Scientist: An arginine on a target helix, flanked by valine and glutamine, is the landmark of this site. The target is a LytTR family DNA-binding domain-containing protein from Lunatimonas, and the binder is an 87-residue minibinder.

Target sequence: MKAESHIVLTQGNVYRRFFFNDLIFVKVTGYVLTCWLEGGEKYSLCRSLKCFKKSLPSEFIQINRSEIIHFEKILKFNKKSRVITLADQSKHKVSVRQIPVVLEAFRTKSYFA

Starting binder: GEEDELTFEEEYRLMMALLEVLKERGDEEAYEELMPEAEKIRELKEEAEEDEDDDTYDEMDELFDKAEKYMSDDEFLAAIERFLRSQ

Co-folded model of the target and the binder:
Amino acid sequence: MKAESHIVLTQGNVYRRFFFNDLIFVKVTGYVLTCWLEGGEKYSLCRSLKCFKKSLPSEFIQINRSEIIHFEKILKFNKKSRVITLADQSKHKVSVRQIPVVLEAFRTKSYFA
Amino acid sequence: GEEDELTFEEEYRLMMALLEVLKERGDEEAYEELMPEAEKIRELKEEAEEDEDDDTYDEMDELFDKAEKYMSDDEFLAAIERFLRSQ
């Protein structure tokens, strides 16, 4: 069965395609969900994080109440500070509740030396 | 996946483990500040309806941030590592 490589979002009269490999992270603030893309582009819409998460493949993990990140874009995770640094150098705090999710993702989806 | 997320009860037990570290080393002021806050958060969880948003998410994270400030890096990491191994 073929996994989708993109999502199409609509806002008004515009259809906007986003390839999952270009999506770095998603953050909701109030009622506004913002997608952060490779190359510095951002796209915002009215959407709950819970609803949006259903459209994302397993490479995306929720790390706190307001943010979902692309696991393969993680450069480092500091377990004590609970801070993830992503490929765009942005820093994101992992809620305690989500620590096992992040650790399991590293364990099962990473190649270790 | 999502099945690896800590439940509230697991998260609360981790907080209790951190508070016990503070108490054992004699930091009664930290223990007495943080323990009532933890109990208030548990009360909020018990009062929440199952299908409502869980407001304890951010409050537990803030309490962990407070507890971390009372602990050295070694103490905090050791407590977390012990807890995760026991799961």
């Amino acid at each position: 069965m073929k996994a989708e490589s993109h999502i199409v979002l609509t806002q008004g009269n515009v259809y906007r395609r986003f390839f999952f490999n270009d999506l770095i992270f998603v953050k909701v603030t109030g009622y506004v969900l913002t997608c952060w893309l490779e190359g510095g582009e951002k796209y915002s819409l009215c959407r709950s994080l819970k609803c949006f998460k259903k459209s994302l493949p397993s490479e995306f993990i929720q790390i706190n109440r307001s943010e979902i990140i692309h696991f393969e874009k993680i450069l480092k995770f500091n377990k004590k500070s609970r801070v993830i640094t992503l490929a765009d150098q942005s820093k994101h705090k992992v809620s305690v509740r989500q620590i096992p999710v992040v650790l399991e993702a590293f364990r099962t989806k990473s190649y270790f030396a | 996946g999502e099945e690896d997320e800590l439940t509230f009860e697991e998260e609360y037990r981790l907080m209790m483990a951190l508070l016990e570290v503070l108490k054992e080393r004699g930091d009664e002021e930290a223990y007495e500040e943080l323990m009532p806050e933890a109990e208030k958060i548990r009360e909020l969880k018990e009062e929440a309806e199952e299908d409502e948003d869980d407001d304890t998410y951010d409050e537990m994270d803030e309490l962990f941030d407070k507890a971390e400030k009372y602990m050295s890096d070694d103490e905090f990491l050791a407590a977390i590592e012990r807890f995760l191994r026991s799961q």

How do they meet?

Colleague: Every structure and binding effect here, however plausible, is computed rather than measured. That arginine is R97, and the binder surrounds it with E5, L6, E11, D54 and Y57. Next door, target V96 touches binder L6 and F64, and its backbone hydrogen-bonds to binder D61. Acidic side chains on binder helices 3 and 4 pair with target K79, K80, R82 and K93. This is our working design until a variant improves on it.

Scientist: Does D58Y/D61F/D65W make it a weaker binder?

Colleague: Yes, it is predicted to be far weaker. In helix 3, D58 grazes target R65, D61 holds the V96 backbone, and D65 forms salt bridges with target R82 and K93. With aromatic rings replacing all three, no reliable pose emerges. Lost charge and added bulk could both matter.

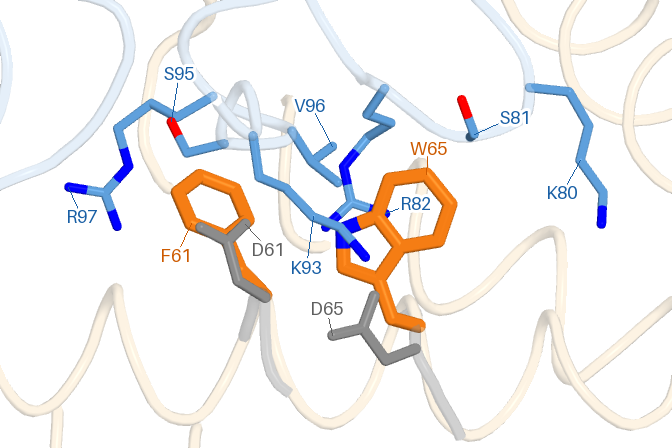
D65W and D61F, with old side chains in gray, new ones in orange, and target residues including R82, K93 and V96 in blue. The close-ups each come from a single predicted structure, whose polar contacts are dashed; a bond that most other predictions lack is treated as absent in the text.

Scientist: Were the binder to carry just D61Q, how would it fare?

Colleague: Likely far worse than the working design. D61 rests against target S95 while bonding to the V96 backbone, and the glutamine variant cannot be placed with confidence. A short, charged hydrogen-bond acceptor seems to fit here better than a longer, neutral one.

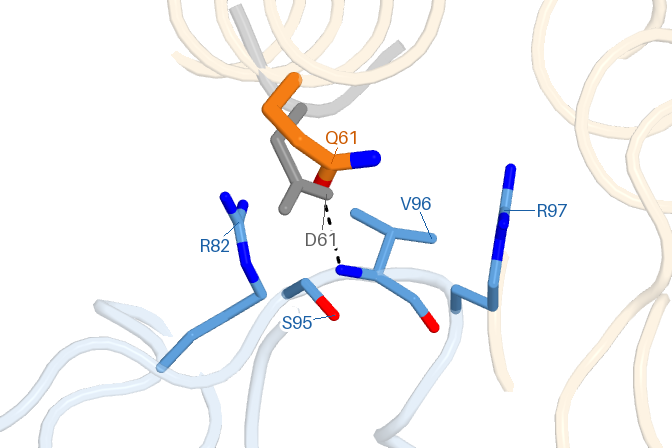
D61Q beside target R82, S95, V96 and R97.

Scientist: Is binding impaired by T56I?

Colleague: No, predicted binding is preserved. T56 in helix 3 only brushes target R97, and isoleucine makes no lasting contact, which suggests a peripheral position. Binder E5 and Y57 lose some packing at no evident cost. With nothing gained, T56 stays.

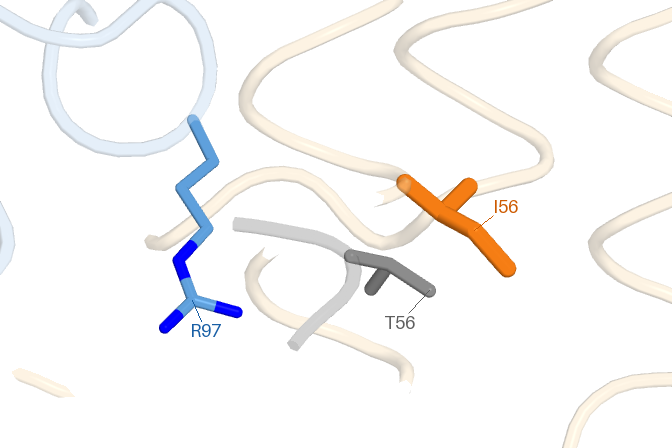
T56I near target R97.

Scientist: True or false: the E11V variant binds less tightly than the working design.

Colleague: False; it is predicted to bind more tightly. This helix 1 position trades a salt bridge with target R97 for packing against both V96 and R97. Binder E5 takes up a salt bridge to R97, L6 adds a hydrogen bond to it, and D55 pairs with target R65. Binder D4 loses its packing, but also its closeness to the like-charged target E104. Valine probably suits the nonpolar surface of V96 and the arginine's stem. E11V joins the working design.

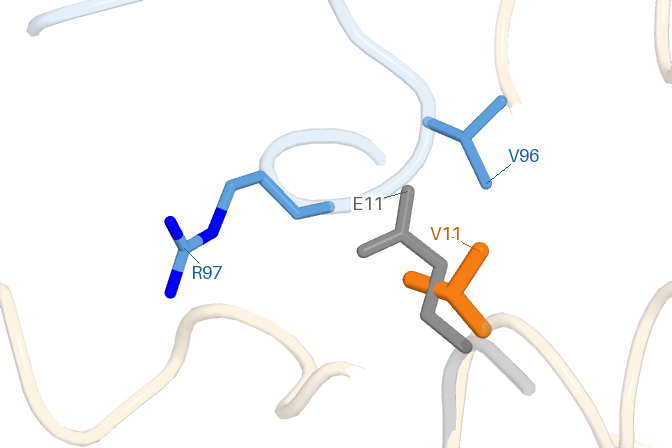
E11V with target V96 and R97.

Scientist: Does D65K weaken binding?

Colleague: Yes, greatly, in the prediction. The salt bridges from D65 to target R82 and K93 give way to an uncertain pose. Lysine would put a positive charge beside two others, so repulsion is a likely contributor.

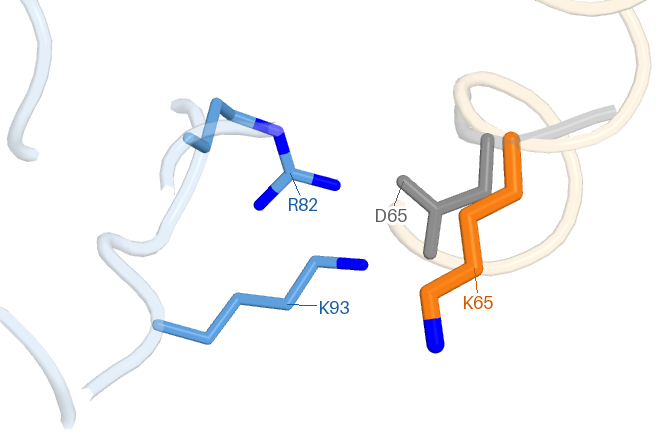
D65K beside target R82 and K93.

Scientist: How would the binder fare with D73P?

Colleague: Likely worse. D73 in helix 4 both touches target K80 and pairs with its charge, whereas proline only touches it. The pose shifts: binder E5 leaves target R97 and Q98 for K53, while binder D61 reaches R97 and L14 meets P100. These new contacts apparently fail to repay the losses.

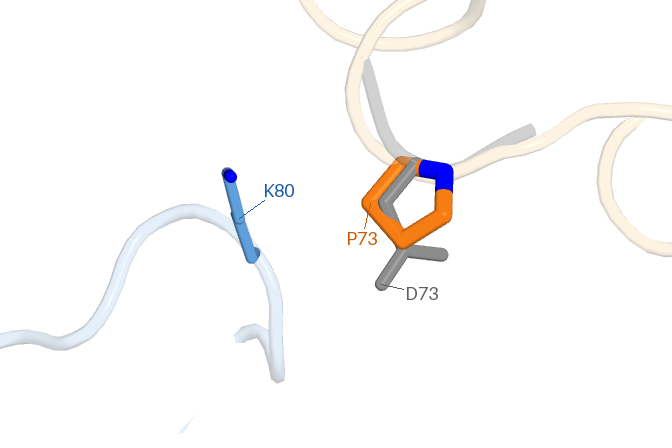
D73P next to target K80.

Scientist: Is binding impaired by D65Q?

Colleague: Yes, the modelled loss is large. Glutamine is polar but cannot form the salt bridges to target R82 and K93, and no dependable pose remains. Taken with D65K, this suggests that the position needs its negative charge.

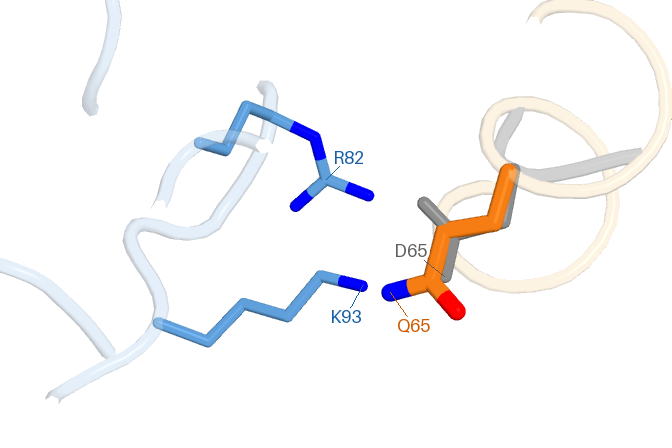
D65Q with target R82 and K93.

Scientist: True or false: S72V loosens the binder's hold.

Colleague: True, the predicted hold is far looser. S72, in the loop before helix 4, skims target K80. The variant sits in a different pose, with valine just reaching target R47. Such faint contacts don't explain the loss, though a branched side chain might disturb the loop.

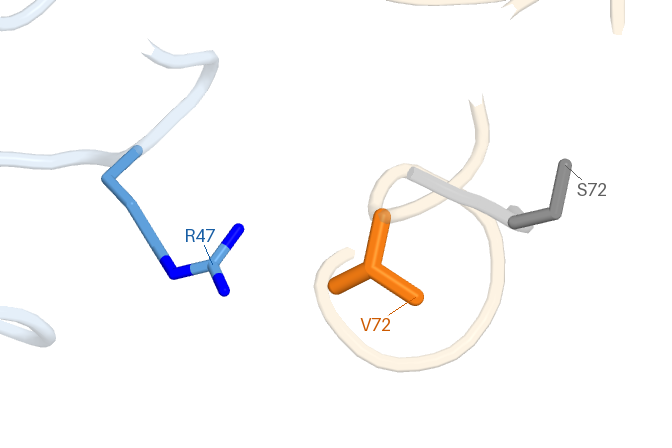
S72V near target R47.

Scientist: Does D54V make this a weaker binder?

Colleague: Yes, it is expected to be much weaker. In the working design, D54 of helix 3 only grazes target R65, yet the valine variant has no convincing placement. Direct contacts explain little; longer-range attraction to this basic site may count.

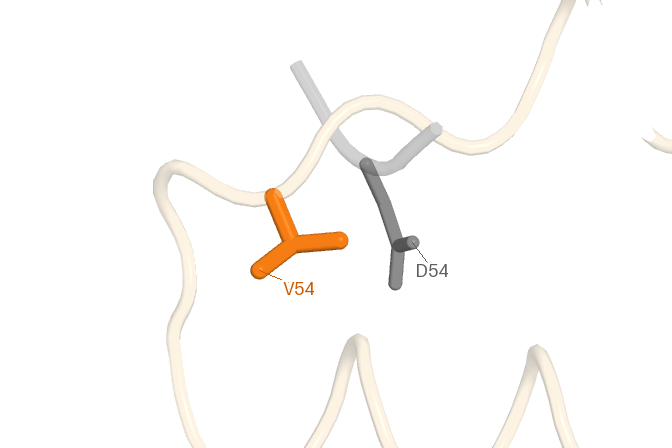
D54V, with no target residue close enough to be drawn.

Scientist: Were the binder to carry E68K, how would it compare?

Colleague: Likely far worse. E68 in helix 3 lies against target K80 and forms a salt bridge with it. With lysine there the pose becomes uncertain, plausibly because two positive side chains would face each other.

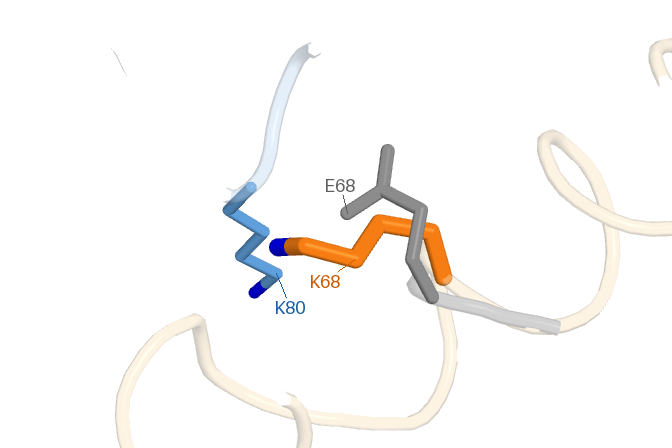
E68K beside target K80.

Scientist: Is binding impaired by V11P/E52H/Y57W?

Colleague: Yes, severely, by prediction. Binder V11 covers target V96 and R97, loop residue E52 pairs with target K50, and Y57 packs against and hydrogen-bonds to R97. The variant has no trustworthy pose. Proline could disrupt helix 1, histidine gives up a negative charge, and tryptophan may crowd R97, but these effects can't be separated.

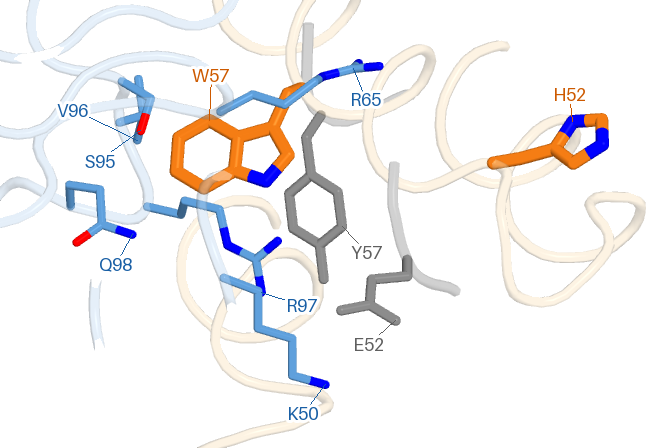
Y57W and E52H with target residues including K50, R65 and R97.

Scientist: True or false: E5Q/L6Y/F76Q binds less tightly than the working design.

Colleague: True, its computed binding is far weaker. In the binder's opening loop, E5 engages target R97 and Q98, while L6 bonds backbone to backbone with R97 and leans on P100. F76 in helix 4 lies against target K80. The mutations alter both patches at once and leave no reliable pose, so none can be blamed alone.

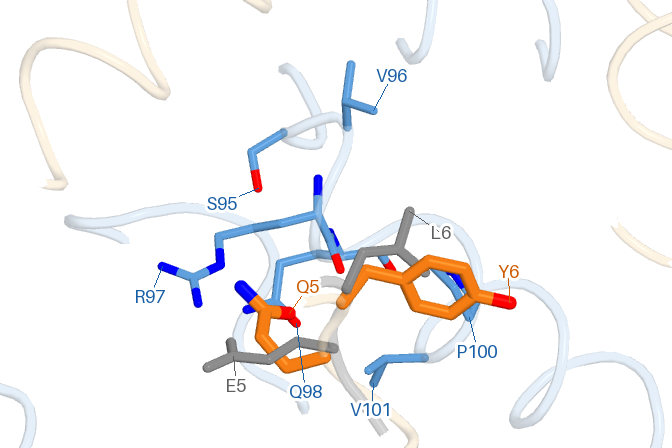
L6Y and E5Q near target V96, R97, Q98 and P100.

Scientist: Does E5F weaken binding?

Colleague: Yes, predicted binding is weaker. Phenylalanine still packs against target R97, but loses glutamate's salt bridge to it and the hydrogen bond to Q98. Packing alone seems a poor substitute for those polar contacts.

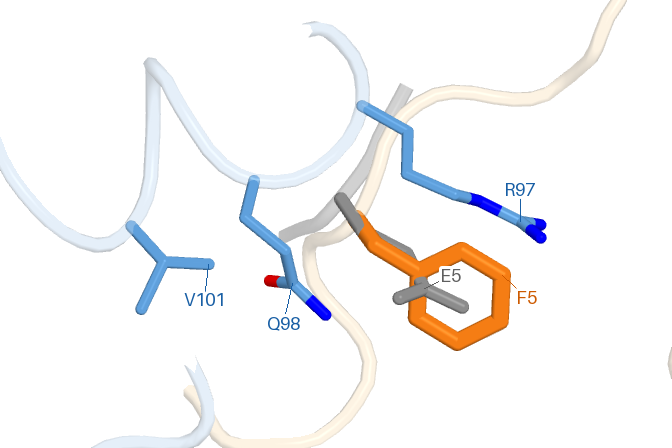
E5F with target R97, Q98 and V101.

Scientist: How would a design with V11F fare?

Colleague: Likely far worse. Valine tucks against target V96 and R97, whereas the phenylalanine variant cannot be confidently positioned. Since valine outdoes both glutamate and phenylalanine, this spot appears to favor something nonpolar but small.

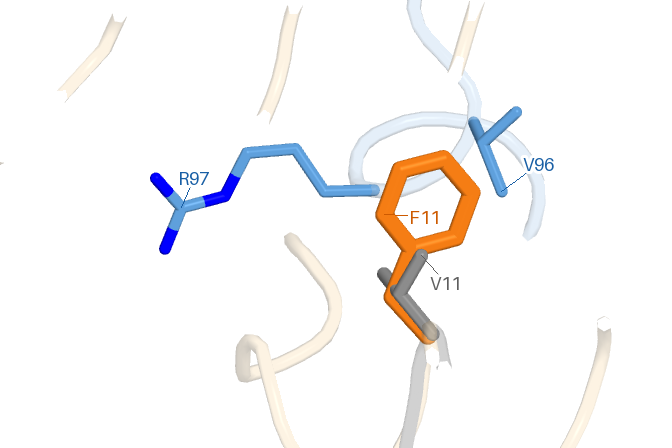
V11F beside target V96 and R97.

Scientist: Is binding impaired by E68V?

Colleague: Not at all; it is predicted to be greatly enhanced. Valine gives up the salt bridge with target K80 but keeps the packing. Binder D61 gains packing and a salt bridge with target R82, and F76 reaches target K79, while binder D55 loses its pairing with R65 and L77 its packing against K79. The hydrocarbon stem of K80 may suit a nonpolar neighbor, even as its charged tip repels the lysine of E68K. E68V is carried forward.

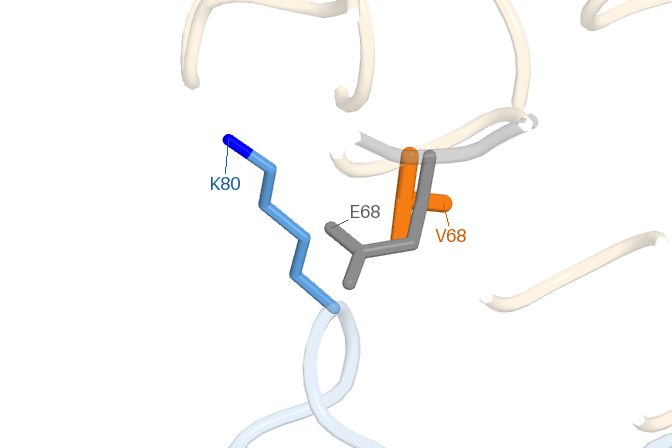
E68V next to target K80.

Scientist: True or false: the L84M variant binds less tightly.

Colleague: False; modelled binding is roughly equal. Neither side chain at this helix 4 position keeps contact with the target, which probably explains the indifference. L84 stays.

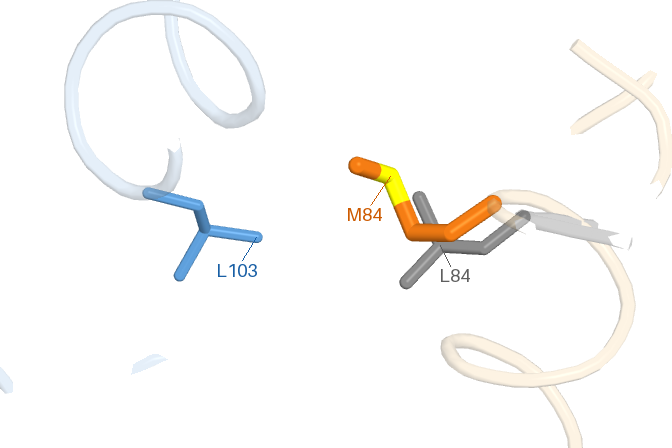
L84M near target L103.

Scientist: Does Y57L/L77E/I80Y make a weaker binder?

Colleague: No, a stronger one, according to the prediction. L57 keeps the packing against target R97 without tyrosine's hydrogen bond. In helix 4, E77 turns a glancing contact with target K79 into a salt bridge, and Y80 reaches target I99 and L103, where isoleucine has no lasting contact. Binder E52 also pairs with R97, and D54 with R65. Better charge matching and a ring covering nonpolar surface may both help, but no mutation is isolated. All three enter the working design.

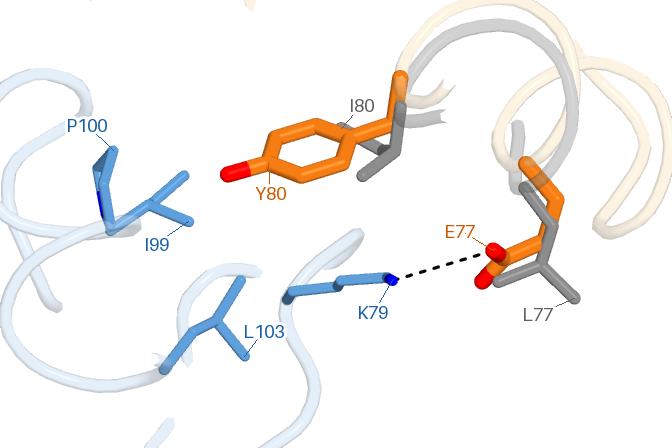
I80Y and L77E with target K79, I99, P100 and L103.

Scientist: Were it to carry L6M/L57K/S72Q, how would it fare?

Colleague: Likely far worse. Binder L6 and L57 both lie against target R97, and S72 brushes K80; after the mutations, the pose is unresolved. Lysine beside the arginine could be repelled, though either loop mutation may also contribute.

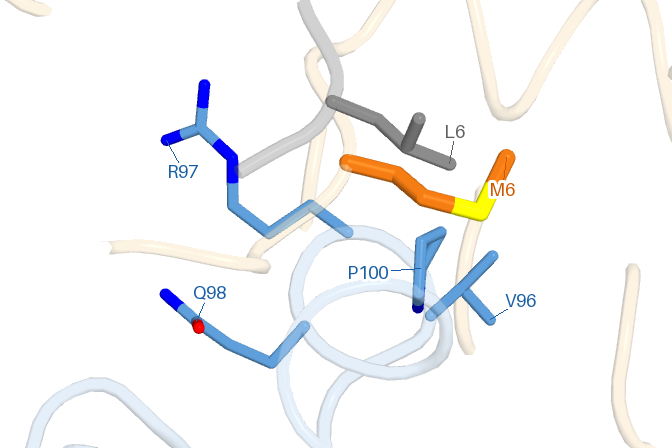
L6M beside target V96, R97, Q98 and P100.

Scientist: Is binding impaired by F64R/M71Q/D73E?

Colleague: Yes, the expected loss is large. F64 in helix 3 rests on target R82 and V96, while the loop backbone of M71 and the charge of D73 hold target K80. No credible pose survives. Arginine beside R82 is a suspect, but the other mutations aren't cleared.

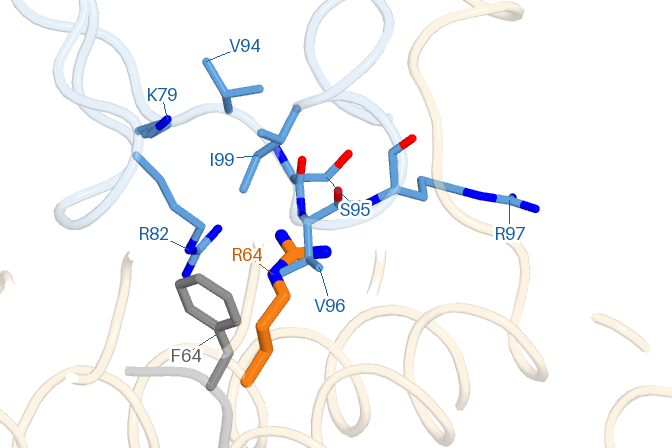
F64R among target residues including K79, R82 and V96.

Scientist: Which design comes out best overall?

Colleague: The one carrying E11V/Y57L/E68V/L77E/I80Y. It is predicted to bind far better than the start, with a confidently modelled interface.

Final binder: GEEDELTFEEVYRLMMALLEVLKERGDEEAYEELMPEAEKIRELKEEAEEDEDDDTLDEMDELFDKAVKYMSDDEFEAAYERFLRSQ

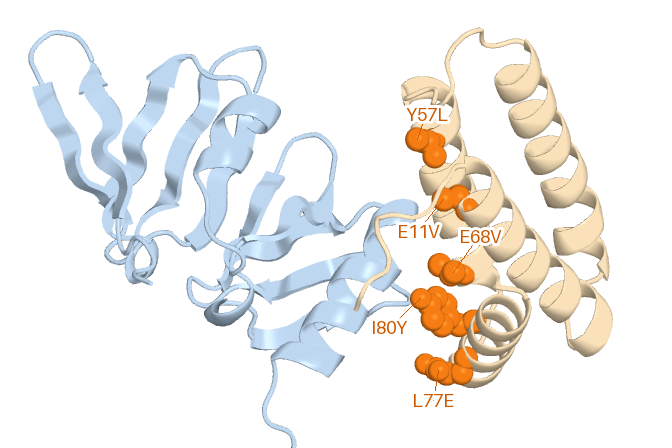
The final complex, with the target in pale blue, the binder in pale orange, and side chains that differ from the start as orange spheres.

Scientist: So what does this target want from a binder?

Colleague: The predictions favor acidic side chains facing its basic ones. The clearest cases are binder D65 for target R82 and K93, D61 for R82 and the V96 backbone, E5 for R97 and Q98, and D73 for K80. Binder D54, which ends up paired with target R65, is also worth keeping.

They favor well-sized nonpolar contacts too, even in place of a salt bridge: valine at binder position 11 against target V96 and R97, and at 68 against K80. Binder L6, F64 and F76 supply further packing. L57, E77 and Y80 are favored as a set, which extends the interface to target I99 and L103.

The predictions argue against lysine at binder positions 65 or 68, glutamine at 61 or 65, phenylalanine at 5 or 11, valine at 54 or 72, and proline at 73.